# Fitting a helical minibinder to a MoaD/ThiS protein

The target, a MoaD/ThiS family protein from Nonomuraea, poses a problem of mixed chemistry. A binder must cover exposed aromatic and aliphatic side chains, accommodate the charges beside them, and meet a glycine-ended tail that offers much bare backbone.

Target sequence: MATGKIRYWAAAKEAAGVAEEPFDALTLGELMTKITQNRTELARVVRRCSFLVDGTPVGRRPHDEVILGDGVTVEVLPPFAGG

Starting binder, 94 residues: DLDDDELVRRRRRYVRRNPRRVNRFLRRVRRLIRRKPSLRRDRRRRRRLIRRLLLIFLIRAATAPDEDDEDFDRAAEAFEDDVEDRVEEELRNQ

The two are predicted to dock like this:
Amino acid sequence: MATGKIRYWAAAKEAAGVAEEPFDALTLGELMTKITQNRTELARVVRRCSFLVDGTPVGRRPHDEVILGDGVTVEVLPPFAGG
Amino acid sequence: DLDDDELVRRRRRYVRRNPRRVNRFLRRVRRLIRRKPSLRRDRRRRRRLIRRLLLIFLIRAATAPDEDDEDFDRAAEAFEDDVEDRVEEELRNQ
């Protein structure tokens, strides 16, 4: 079981209600499920987001195949929104 | 290079087509660094920070929908304003 920190930027930060929070998850897929539980707006925003895991982009890898190590930092990056 | 996905290709294309925006962002980051003594003194930390912030900027820029240049510039400027606060927070939490 991995413990880490997830950081939200821009619309993801607004939808989550916090700039960062600790988490407990073994894969990015598990993490996405946990952070979007009962957070309908965050679930909607996250669908458009890209992710960094310890500074490395996830790209198109299936999220359940992205293993999260202890002490990881995950960053949630929405596209720039127009205004 | 182990990453050949579409996002890498889109980021590279964005840099090629938008050098003015990328350079403006980097100038803002360099100005921020000059005001932070711990970053000025630590070349390795400085390089890692610049790389991460540029990567975040490019990912957000390359995945943005086609928009009016003014709308994009306004959103990018808001991100640039947030960068200082986020860097200060990270320096406090190390």
């Amino acid at each position: 079981m991995a413990t880490g920190k997830i950081r939200y930027w821009a619309a993801a930060k607004e939808a989550a209600g916090v700039a960062e929070e600790p988490f407990d998850a073994l894969t990015l897929g598990e993490l996405m499920t946990k952070i979007t539980q009962n957070r309908t707006e965050l679930a909607r925003v996250v669908r458009r987001c890209s992710f960094l895991v310890d500074g490395t982009p996830v790209g198109r890898r299936p999220h359940d195949e992205v293993i999260l190590g202890d002490g990881v930092t995950v960053e949630v990056l929405p596209p720039f929104a127009g205004g | 290079d182990l990453d050949d996905d579409e996002l890498v290709r889109r980021r590279r294309r964005y840099v090629r087509r938008n050098p003015r925006r990328v350079n403006r962002f980097l100038r803002r980051v360099r100005r921020l660094i000059r005001r932070k003594p711990s970053l000025r003194r630590d070349r390795r930390r400085r390089r890692r920070l610049i790389r991460r912030l540029l990567l975040i900027f490019l990912i957000r820029a390359a995945t943005a929908p086609d928009e009016d240049d003014e709308d994009f510039d306004r959103a990018a400027e808001a991100f640039e304003d947030d960068v200082e606060d986020r860097v200060e927070e990270e320096l406090r939490n190390q």

None of these binders has been made or assayed, and all structures and binding effects are computed.

The binder's third and fourth helices initially cover target W9, L52, P57, L77 and the tail around F80. Each round mutates the reference, the best design so far. Residues belong to the binder unless assigned to the target.

## Round 1: L55I/R60V/N93D

L55 rests on target L52 and P57, while N93 has no stable contact. R60 lies against target F80 and hydrogen-bonds to the backbone there and at target P78. The mutations are predicted to reduce binding greatly. No reliable pose emerges, so any explanation is tentative, but two β-branched residues may suit this helix poorly.

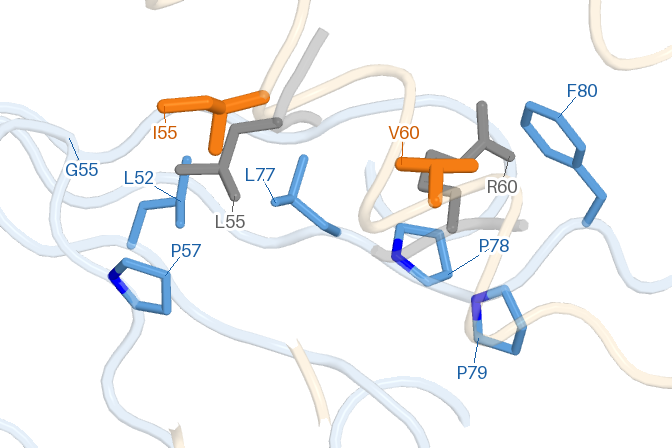
R60V and L55I near target L52, P57 and P78–F80, with old side chains gray, new ones orange and target residues blue. Dashes in these pictures mark polar contacts in a single prediction; a bond that most other predictions lack is treated as absent in the text.

## Round 2: R11H/R52K

R11 grazes target P57, and R52 forms a salt bridge with target E75, close to target R7. The model suggests that this pair loosens binding. H11 has no persistent contact and K52 keeps the bridge, so the contacts leave the loss largely unexplained.

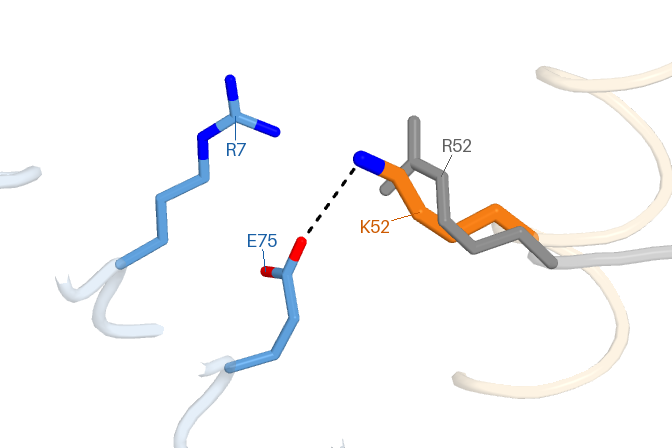
R52K beside target R7 and E75.

## Round 3: I59W/R60V

I59 sits on target P57 and L77, next to R60's hold on the tail. Under these mutations, the predicted interface becomes much weaker. There is no dependable pose. Tryptophan may be too large, although the recurrence of R60V also casts suspicion on valine.

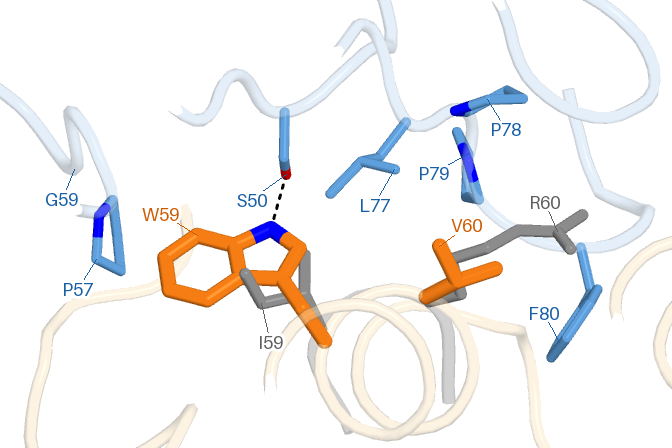
R60V and I59W near target P57, L77 and P78–F80.

## Round 4: E6I/A61G/F79L

E6 makes no lasting contact, A61 touches target F80, and F79 spans target W9 and F80. Computed binding falls sharply, and the model cannot place the binder with confidence. Glycine may destabilize the helix while leucine covers less of the rings.

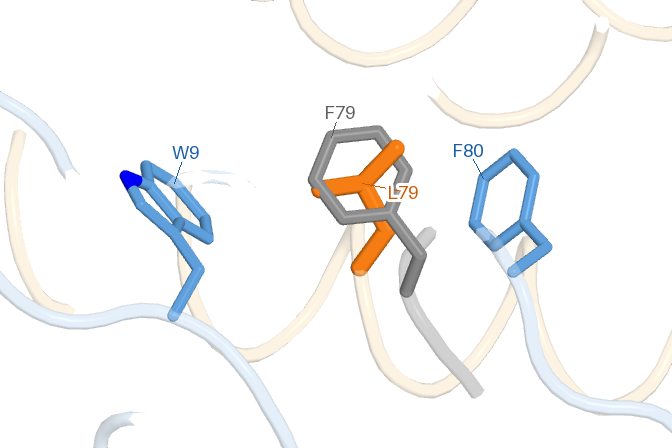
F79L with target W9 and F80, the variant overlaid on the earlier pose.

## Round 5: I59L/R60Q/A64I

I59 and R60 cover target P57, L77 and the tail, and loop residue A64 meets target F80. The model suggests much looser binding. The pose is again uncertain, leaving no way to apportion the loss among these close neighbors.

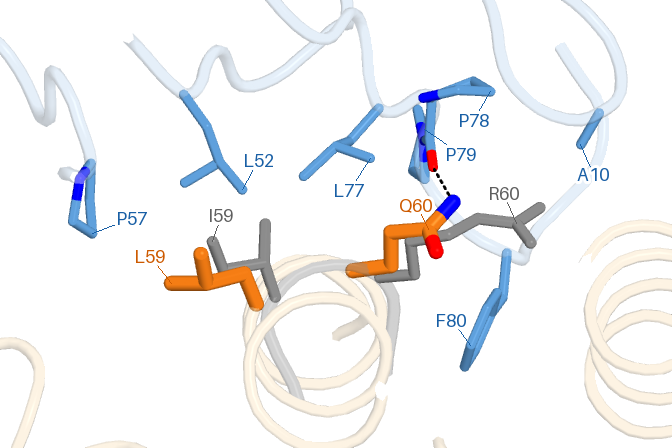
R60Q and I59L near target L52, P57, L77 and P78–F80.

## Round 6: R11I/E67N

R11 skims target P57, and E67 lies against target G82. The predicted interface becomes stronger, and this variant becomes the reference. I11 has no steady contact, N67 brushes target A81 and G82, and I59 gains target L52. Better packing of the third helix may contribute, though neither mutation is isolated.

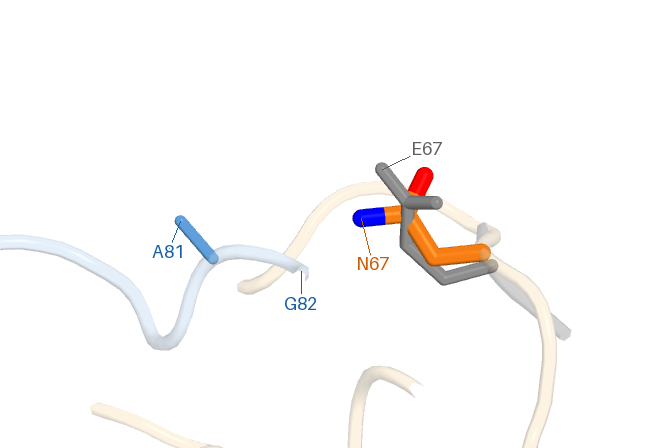
E67N beside target A81 and G82.

## Round 7: D1G/L55F/R60M

D1 has no regular partner, L55 covers target L52 and P57, and R60 hydrogen-bonds to the tail. These mutations improve predicted binding and are carried forward.

F55 keeps the leucine's partners, and G1 grazes target G59 and R60. M60 gives up the hydrogen bond to target P78, retains the backbone pairing with target F80, and packs against target W9, L77, P78 and F80. Elsewhere, E90 loses its salt bridge to target R7. Methionine plausibly fills this nonpolar hollow better than charged arginine, short valine or polar glutamine, but it shares the credit with the other mutations.

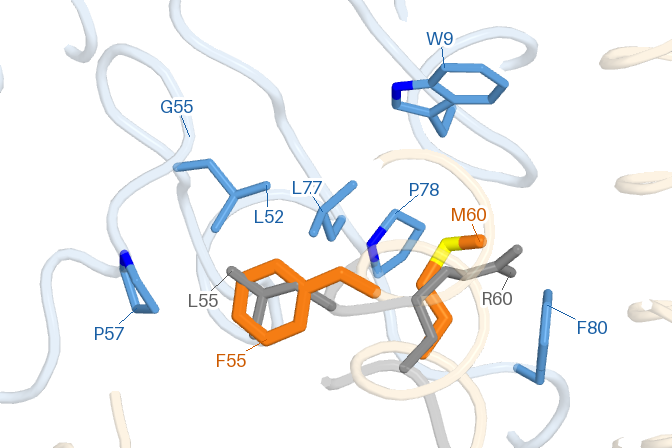
R60M and L55F among target W9, L52, P57, L77, P78 and F80.

## Round 8: A61E/A75M/F79Q

All three original residues touch target F80, with A75 also meeting target A81 and F79 target W9. The model suggests far looser binding, and the pose shifts. E61 stays on target F80, M75 moves to target A11, V45 and P79, and Q79 leaves target W9 while hydrogen-bonding to the tail. Enlarging both alanines may crowd the space around target F80.

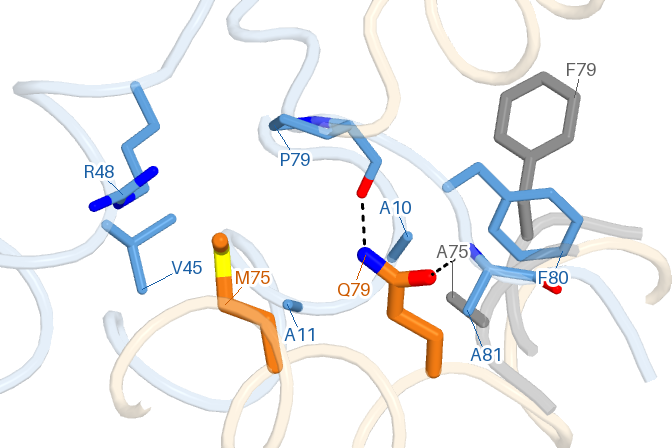
F79Q and A75M near target A10, A11, V45 and P79–A81, with the old binder overlaid on the new pose.

## Round 9: R52T/D71N/R86S

R52 pairs with target E75, and D71 brushes target A81. R86 lies on target W9 and A19 and hydrogen-bonds to the backbone of target Y8. The predicted interface becomes weaker. N71 changes little, but T52 loses the salt bridge and S86 hardly reaches target W9. Both shorter side chains probably surrender useful contact.

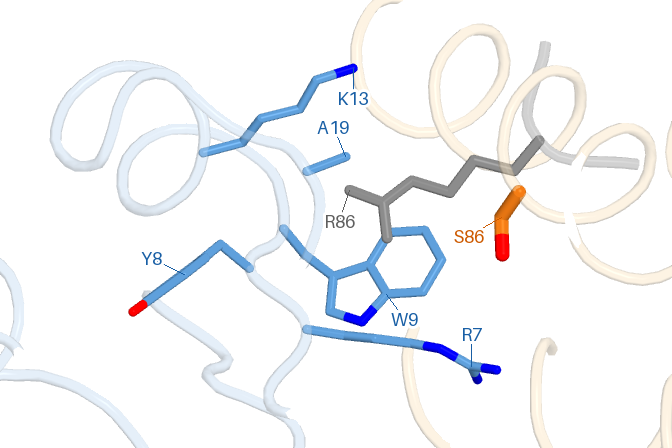
R86S near target Y8, W9, K13 and A19.

## Round 10: D3N/F79Q/R86H

D3 contacts target R60, while F79 and R86 both cover target W9. Predicted binding is essentially unchanged, so the reference stands. N3 only grazes its partner, Q79 retains just target F80, and H86 stays on target W9 without the hydrogen bond to target Y8. F79Q is tolerable in this company, which points toward the alanine mutations in round 8.

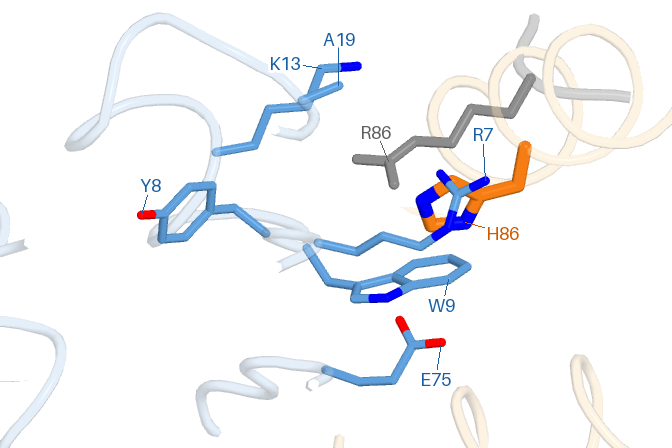
R86H near target Y8, W9, K13 and A19.

## Round 11: G1M/A64I

G1 lightly touches target G59 and R60, and A64 sits on target F80. The model suggests looser binding. M1 finds no stable partner, and I64 trades target F80 for target P79 and A81. D82 and D85 gain polar contacts, but V83 leaves target W9. The bulkier loop residue may disturb how the binder seats.

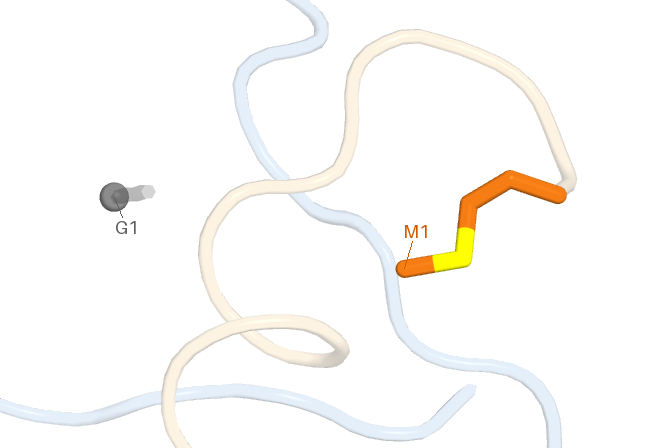
G1M with the old binder overlaid on the new pose and no target residue near enough to draw.

## Round 12: V83I/R86F

V83 and R86 both contact target W9, and R86 also binds the backbone of target Y8. The predicted interface is about as strong as before, and the reference is kept. I83 loses steady contact, while F86 lies on target R7 and W9. As with histidine, a ring seems an adequate substitute for arginine here.

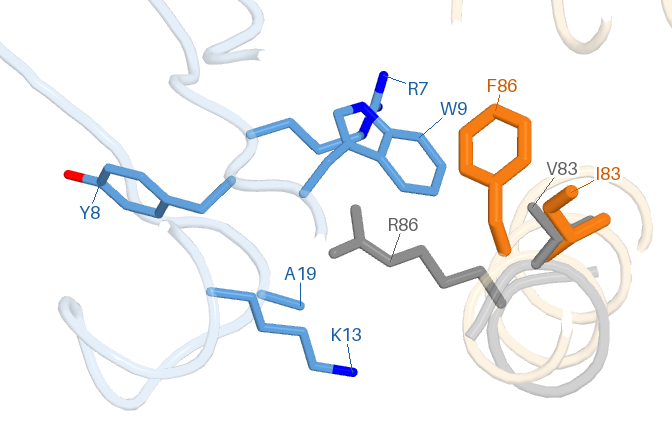
R86F and V83I near target R7, Y8 and W9.

## Round 13: T63I/A64Q/A76S

T63 touches target P79, while A64 and A76 flank target F80. Computed binding drops steeply. I63 keeps its partner, but Q64 moves to target A81 and S76 scarcely reaches target F80. A looser enclosure of that ring is a likely cause.

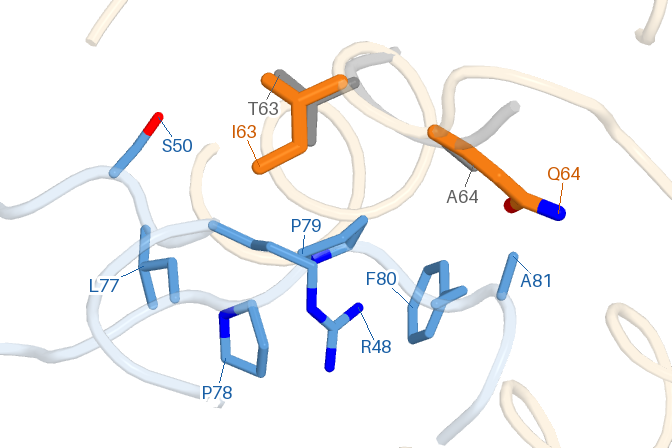
T63I and A64Q beside target P79, F80 and A81.

## Round 14: G1A/A61L/A64I

G1 skims target G59 and R60, and both alanines contact target F80. The model suggests much looser binding. A1 behaves like glycine and L61 still meets target F80, but I64 only grazes the ring and F72 loses it. The R52 salt bridge also disappears. The added bulk probably props the interface open.

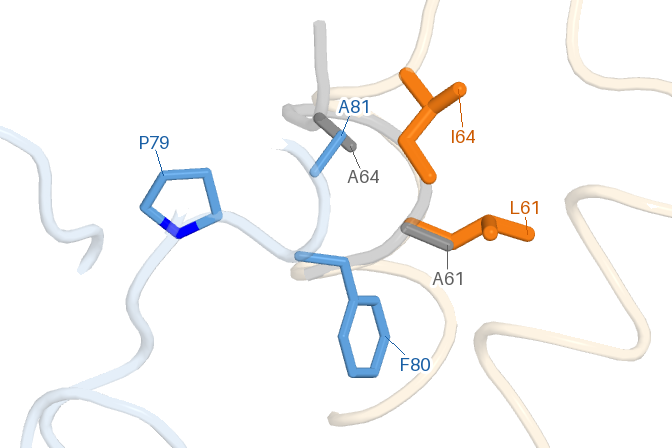
A64I and A61L beside target P79, F80 and A81.

## Round 15: K36Q/A75S/E89R

K36 and E89 have no consistent target contact, and A75 rests on target F80 and A81. The predicted interface becomes stronger, making this the new reference. S75 keeps both contacts and adds a hydrogen bond to the backbone of target A81. Serine apparently supplies a polar partner while remaining small enough to fit. Q36 and R89 make no steady contact, though their charge changes could contribute.

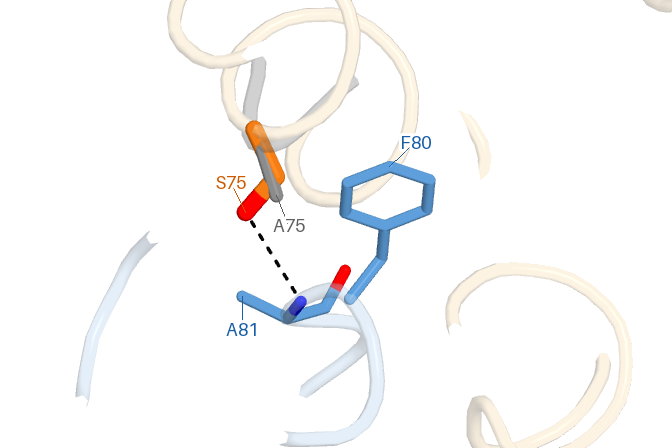
A75S beside target F80 and A81.

## Round 16: D3T/D68G/D71A

D3 contacts target R60, D68 has no stable partner, and D71 brushes target A81 and G82. Predicted binding hardly changes, and the reference stays. T3 keeps its contact, A71 still only grazes the tail, and G68 forms a backbone hydrogen bond with target G83. A bond to so flexible a terminus may be worth little.

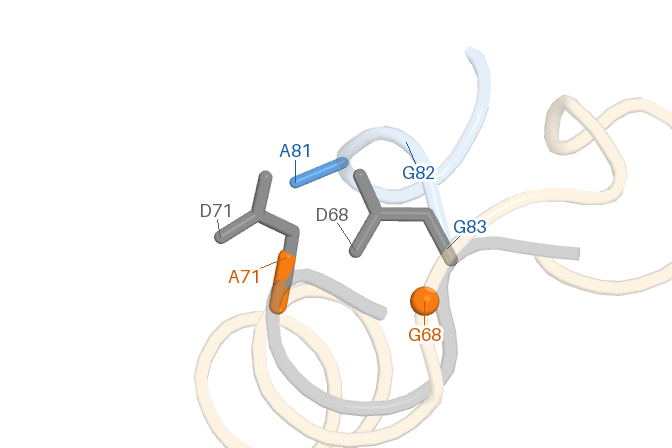
D71A and D68G near target A81, G82 and G83.

## Round 17: I56R/F79M

I56 lies on target W9 and L77, and F79 on target W9 and F80. The model suggests far looser binding. M79 keeps both partners. R56 retains its own, adds target L52 and pairs with target E75, but R52 loses that salt bridge and F55 leaves target L52. Arginine probably brings charge into a nonpolar patch merely to take over an existing bridge.

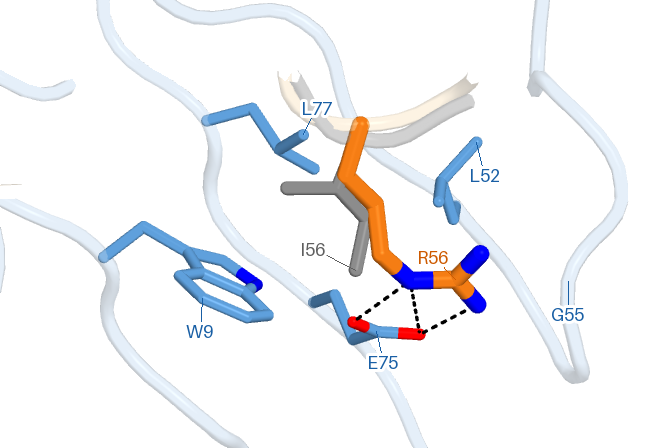
I56R among target W9, L52, E75 and L77.

## The final design

The best design comes from round 15 and carries D1G/R11I/K36Q/L55F/R60M/E67N/A75S/E89R. It has a confidently modeled interface and is predicted to bind far better than the starting design.

Final sequence: GLDDDELVRRIRRYVRRNPRRVNRFLRRVRRLIRRQPSLRRDRRRRRRLIRRLLFIFLIMAATAPDNDDEDFDRSAEAFEDDVEDRVERELRNQ

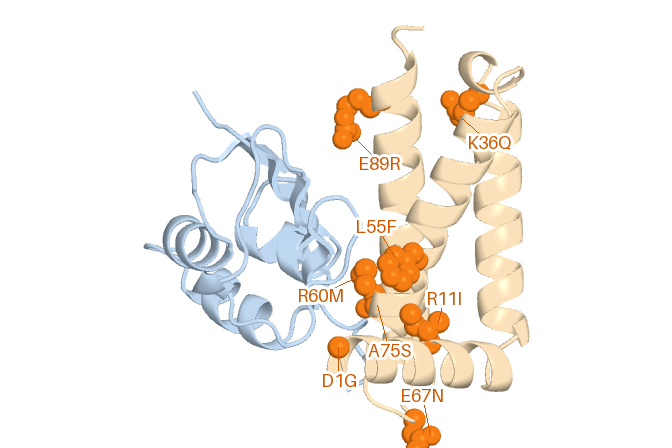
The final complex, with the target pale blue, the binder pale orange and the mutated side chains as orange spheres.

## What this target wants

Most positions changed only in combination, so these preferences are inferences. The predictions favor nonpolar side chains over target W9, L52, P57 and L77, supplied by F55, I56, I59 and a long, flexible M60 whose backbone pairs with target F80.

Around target F80, they favor the aromatic F57 and F72 alongside small residues: alanine at 61, 64 and 76, and serine at 75 to hydrogen-bond with the tail. At the edge, they favor R52 opposite target E75 and an arginine or ring at 86 to cover target W9. F79 contacts both target rings, although glutamine is tolerated in one combination.

The predictions argue against bulk at 61, 64 or 75, charge at 56, and valine or glutamine at 60. Extra polar contacts appear to offer little when they come at the expense of the packing around target W9 and F80.